Designing a minibinder against a DinB family protein

The starting design is a helical minibinder of 91 residues, and its target is a DinB family protein from the FCB group of bacteria, possibly just one domain of it.

Target: MTASTVGSDFQYLFDRDLGRLAEELEAYPDDAEIWRVAGSIKNSAGTLALHMVGNLMHFVGAVLGETGYVRDREAEFGDRDVPRAELLRRIGECRAVLADVLPALSDTAFREDFPGKLPAQLEGATTHRFLLHLSGHFTWHLGQVDYHRRLLVEG

Starting design: SFKNVSFDDEIMEELFKLASSFDDVSDKSHDLYKEAKKRYKSGGSSSSKDDAKLLEELLKELEKEIKNMDDHEQERAEKALKELKEVAKRK

The binder rests a loop on the target, with D23 against target H133 and H137, and D24 forming salt bridges with target R71 and R73. Its helix 2 runs along target K117 to E123, while N68, D71 and Q74 reach target F77, I41 and K42, respectively. All structures and outcomes here are computed predictions, with nothing measured. Each mutant is built on and compared with the template, the best design so far.

1. Does swapping A to L at position 19, S to F at 26 and H to D at 72 make the binder stick better? Prediction: yes, binding improves, and this becomes the template. In the loop, F26 packs against target R73, and in helix 4, D72 hydrogen-bonds to target W140; neither predecessor held a steady contact. L19 only grazes the target, so the other two swaps are the likelier contributors.

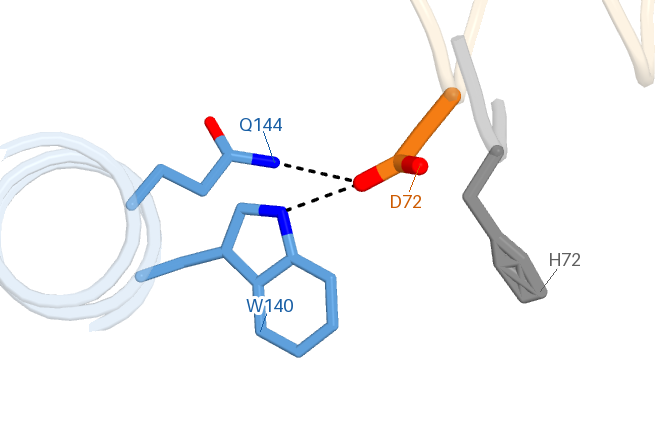
H to D at position 72 near target W140 and Q144, with the old side chain gray, the new one orange and target residues blue. These views use one predicted model apiece and draw its polar contacts as dashes; the description keeps to bonds found in a majority of the models.

2. Would a mutant with S to K at position 20, D to H at 24 and N to E at 68 bind less well than the template? Prediction: yes, far less well. No reliable bound arrangement emerges, so the new contacts are unknown. Plausibly, histidine cannot replace the charge pairing of D24 with target R71 and R73, and E68 may repel target E74.

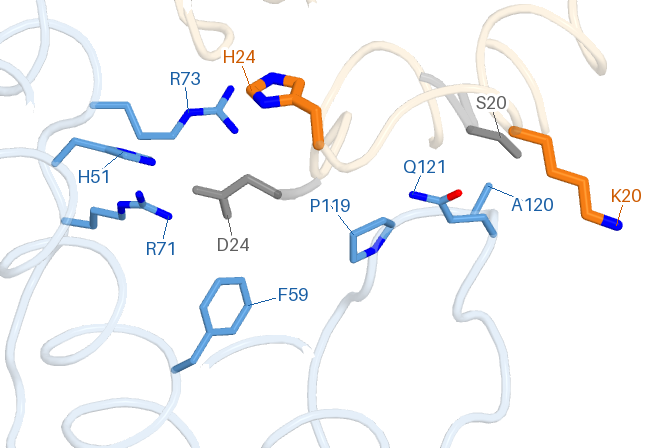
D to H at position 24 and S to K at 20, with target F59, R71, R73, A120 and Q121.

3. Is swapping V to P at position 25, F to D at 26 and D to H at 72 likely to hurt the interaction? Prediction: yes, it likely does. P25 keeps valine's contacts with target L118 and P119 but loses F59 and K117. D26 trades ring packing on target R73 for a salt bridge, and H72 lacks the hydrogen bond to target W140. Any of these could be responsible.

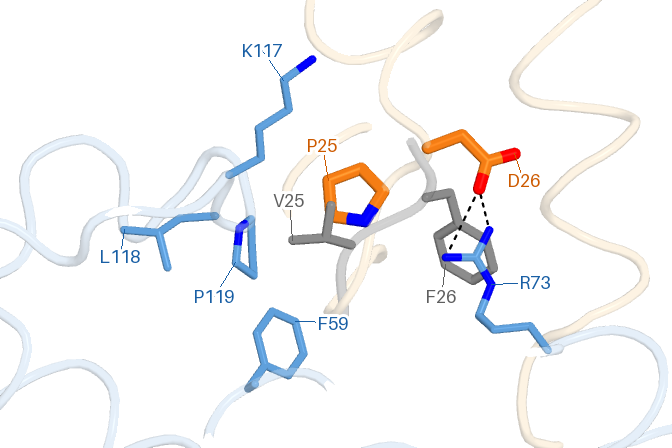
V to P at position 25 and F to D at 26, with target F59, R73, L118 and P119.

4. Do F to W at position 16, F to L at 26 and D to A at 72 strengthen binding? Prediction: no, they weaken it. In helix 1, W16 covers target A120 and Q121 as phenylalanine does. However, L26 loses target R73 and A72 hardly reaches target W140, suggesting that these smaller side chains leave useful surface uncovered.

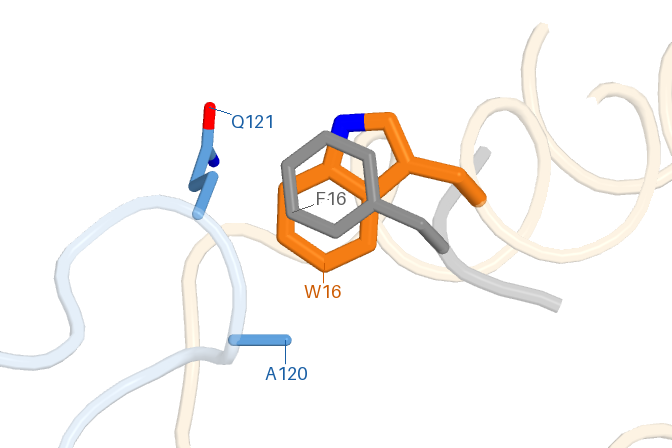
F to W at position 16, with target A120 and Q121.

5. Would F to Y at position 22, F to E at 26 and K to R at 34 lower affinity? Prediction: yes, sharply. The mutant cannot be placed on the target with confidence. In the template, F22 bonds to target Q121 through its backbone and K34 has no lasting contact. Losing the F26 ring is one suspect, but the contacts cannot settle the cause.

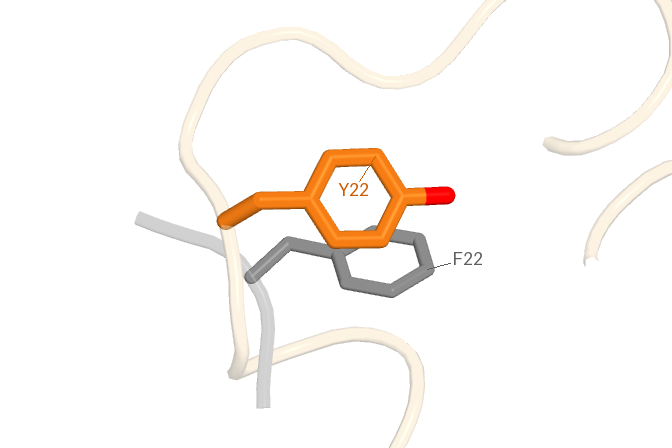
F to Y at position 22, with no target residue near enough to be drawn.

6. Are L to Q at position 19 and F to L at 22 likely to harm binding? Prediction: yes, binding weakens. Q19 gains packing against target A120, and L22 keeps the backbone bond to target Q121. Yet binder F16 loses both those partners and H30 loses target K117, so the swaps may disturb how neighboring residues sit.

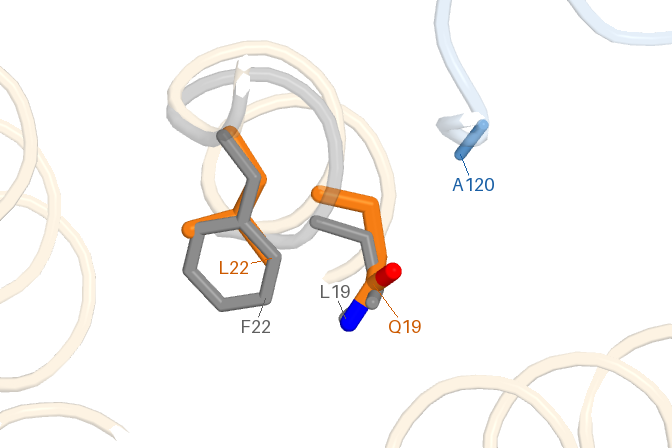
F to L at position 22 and L to Q at 19, with target A120.

7. Does the binder hold on better with L to M at position 19 and N to Y at 68? Prediction: yes, and this mutant becomes the template. M19 skims target A120 and Q121 as leucine does, and Y68 in the later loop meets the same target R73, E74 and F77 as asparagine. The unchanged partners leave the gain unexplained, though a broad ring may cover them more fully.

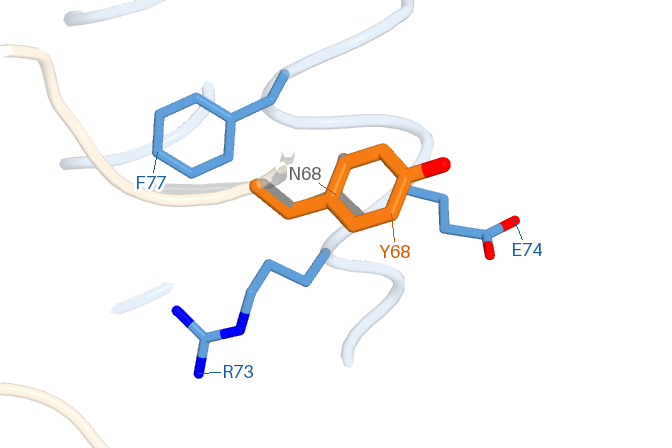
N to Y at position 68, with target R73, E74 and F77.

8. Would the mutant with D to L at position 27 and D to E at 72 bind less well? Prediction: yes, much less well. D72 only brushes the target in this template, whereas the longer E72 hydrogen-bonds to target W140 and Q144. In helix 2, though, L27 gives up the salt bridge to target K117, a loss that may outweigh those bonds.

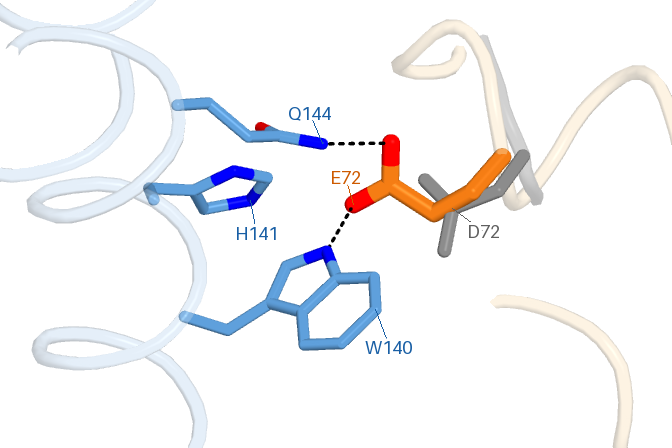
D to E at position 72, with target W140, H141 and Q144.

9. Will F to Q at position 26 and D to E at 70 hurt the interaction? Prediction: yes, they likely will. E70 extends aspartate's hydrogen bonding from target H141 to H51 and H137 as well. Meanwhile Q26 scarcely meets target R73, and binder V25 and Y68 each lose a contact with it. This suggests that R73 favors an aromatic neighbor.

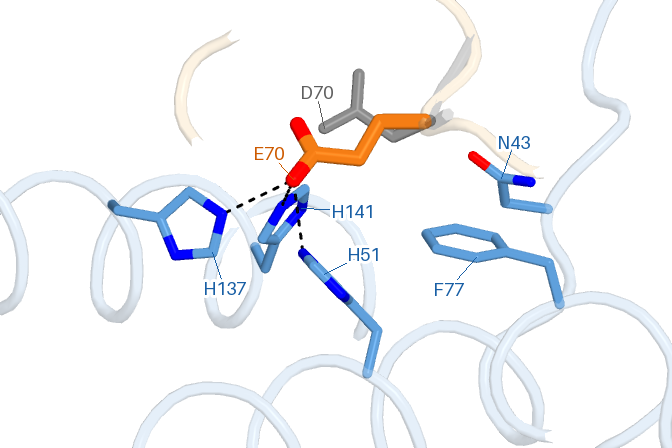
D to E at position 70, with target H51, F77, H137 and H141.

10. Do H to V at position 30 and D to E at 71 improve binding? Prediction: no, they make it far worse. V30 still lies against target K117. At the start of helix 4, D71 hydrogen-bonds to the backbone of target K42 and N43, but E71 merely rests on target S40. The extra carbon probably spoils a close fit to this loop.

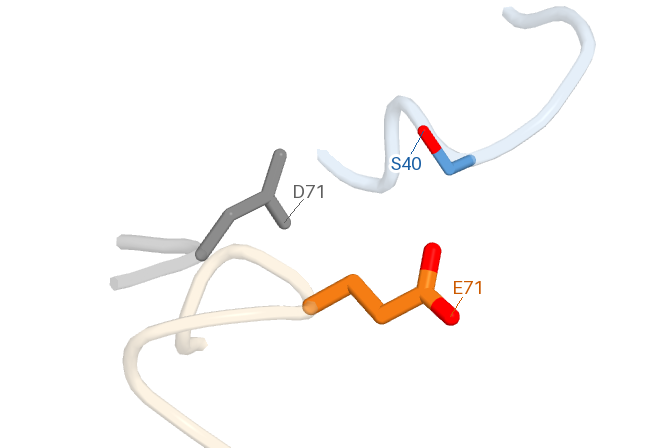
D to E at position 71 near target S40, with the old binder overlaid on the new pose.

11. Would V to P at position 25 with K to Q at 34 bind less well than the template? Prediction: no, it would bind better, and it becomes the template. P25 keeps valine's packing on target F59, L118 and P119, dropping K117, and may stiffen the loop. Q34 adds a hydrogen bond to target E123, where lysine had no steady partner. Proline also appears in mutant 3, so its value may depend on the accompanying swaps.

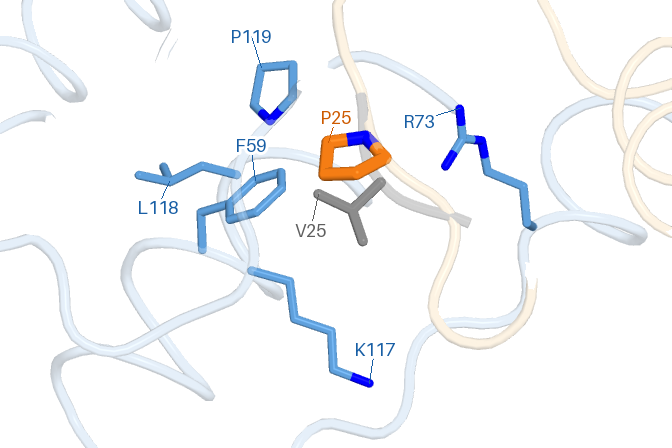
V to P at position 25, with target F59, R73, K117, L118 and P119.

12. Are P to D at position 25 and Y to V at 33 likely to damage the interaction? Prediction: yes, severely. D25 retains only target F59, losing L118, P119 and the backbone bond to R73; a charge probably suits this nonpolar patch poorly. In helix 2, the shorter V33 loses tyrosine's contact with target A120.

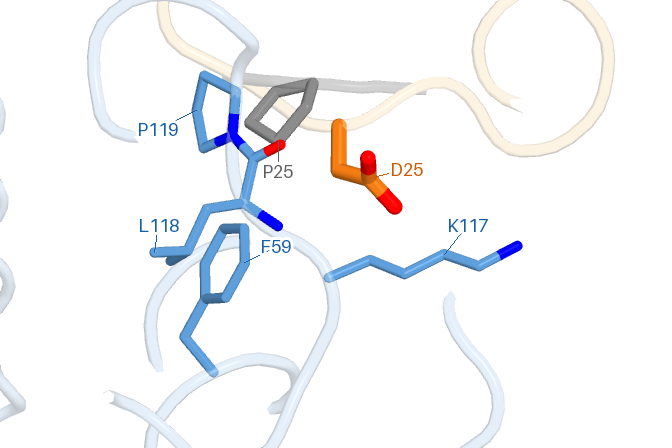
P to D at position 25, with target F59, K117, L118 and P119.

13. Does the binder stick better with D to P at position 23, D to E at 24 and D to E at 71? Prediction: no, binding worsens. P23 loses the hydrogen bond to target Q121, while E24 preserves both arginine salt bridges. E71 again misses the backbone of target K42 and N43, consistent with a need for the shorter acid.

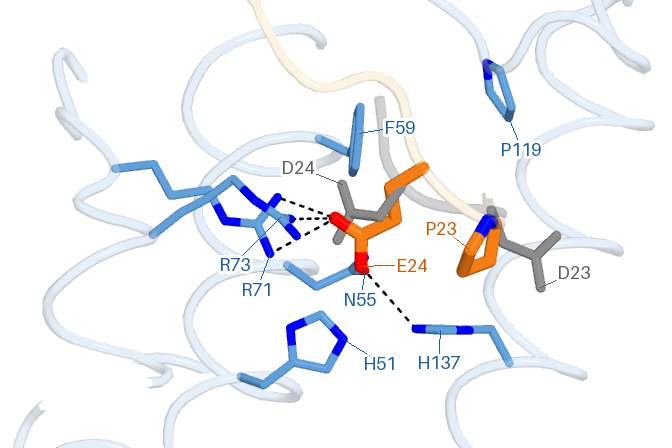
D to E at position 24 and D to P at 23, with target H51, N55, R71, R73 and H137.

14. Would F to M at position 16 and D to W at 70 weaken binding? Prediction: yes, they would. M16 has only a glancing contact with target A120, where phenylalanine covers A120 and Q121. W70 packs against target N43, L48 and H141 but forfeits the hydrogen bond to H141. Its bulk may also explain why binder D71 loses a bond to target N43.

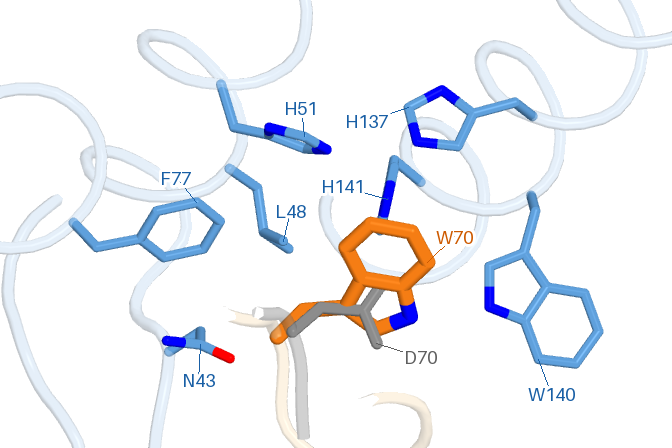
D to W at position 70, with target N43, L48, H51 and H141.

15. Is the interaction likely to suffer from F to S at position 16 and Y to A at 68? Prediction: yes, greatly. S16 loses target A120 and Q121, and A68 keeps target F77 and a backbone bond to R73 but loses E74. Removing two rings probably leaves both patches poorly covered.

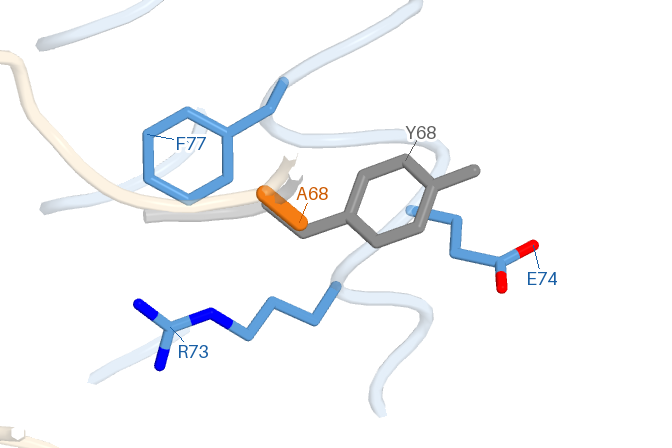
Y to A at position 68, with target R73, E74 and F77.

16. Do D to L at position 23, Q to H at 34 and M to L at 69 tighten binding? Prediction: no, it becomes far weaker. H34 still bonds to target E123. L23 packs against target H133 and H137 but cannot make aspartate's bond to Q121, and L69 loses methionine's light contact with target N43 and F77. Binder Y68 and Q74 also lose hydrogen bonds, so the cost may be shared.

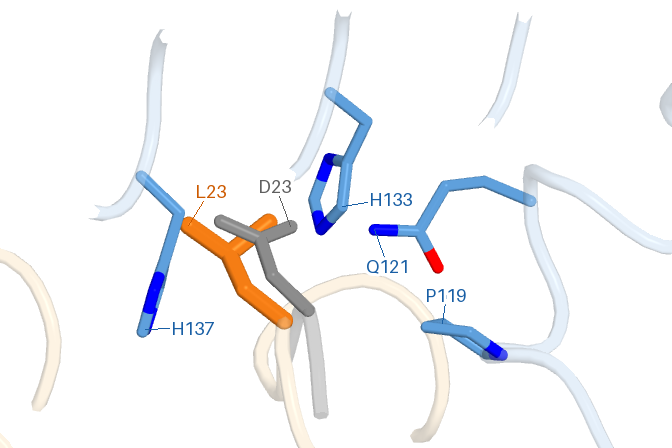
D to L at position 23, with target P119, Q121, H133 and H137.

The best design is mutant 11, which has a confidently modelled interface and is predicted to bind far better than the start. It carries M19, P25, F26, Q34, Y68 and D72.

Final design: SFKNVSFDDEIMEELFKLMSSFDDPFDKSHDLYQEAKKRYKSGGSSSSKDDAKLLEELLKELEKEIKYMDDDEQERAEKALKELKEVAKRK

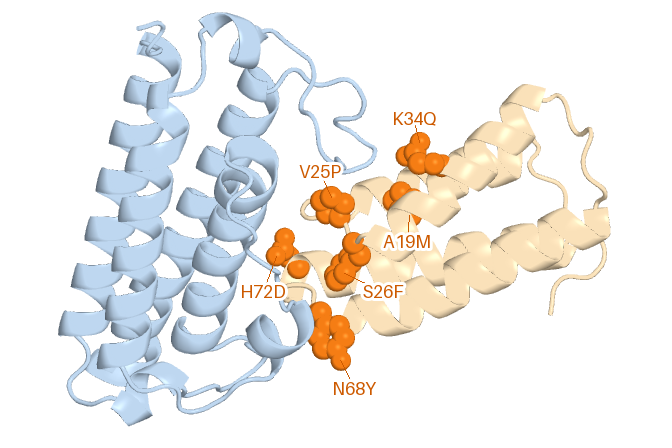
The final complex, with the target pale blue, the binder pale orange and side chains that differ from the start as orange spheres.

Because the swaps always come in groups, each position's preference is an inference. The predictions favor a binder loop with D23 bonding to target Q121, an acid at 24 facing target R71 and R73, a compact nonpolar residue at 25 on target F59, L118 and P119, and phenylalanine at 26 against target R73. Along helix 2, they favor acids at 27 and 31 for target K117, and Q34 and K37 for target E123. Rings at binder positions 16, 33 and 68 cover target A120, Q121, E74 and F77, while aspartates at 70 and 71 fit target H141 and the backbone of K42 and N43.

The predictions argue against shrinking those rings, placing a charge at 25, replacing D23 or D27 with nonpolar residues, and lengthening D71. New contacts at 70 or 72 do not appear to make up for losses at target R73 or K117.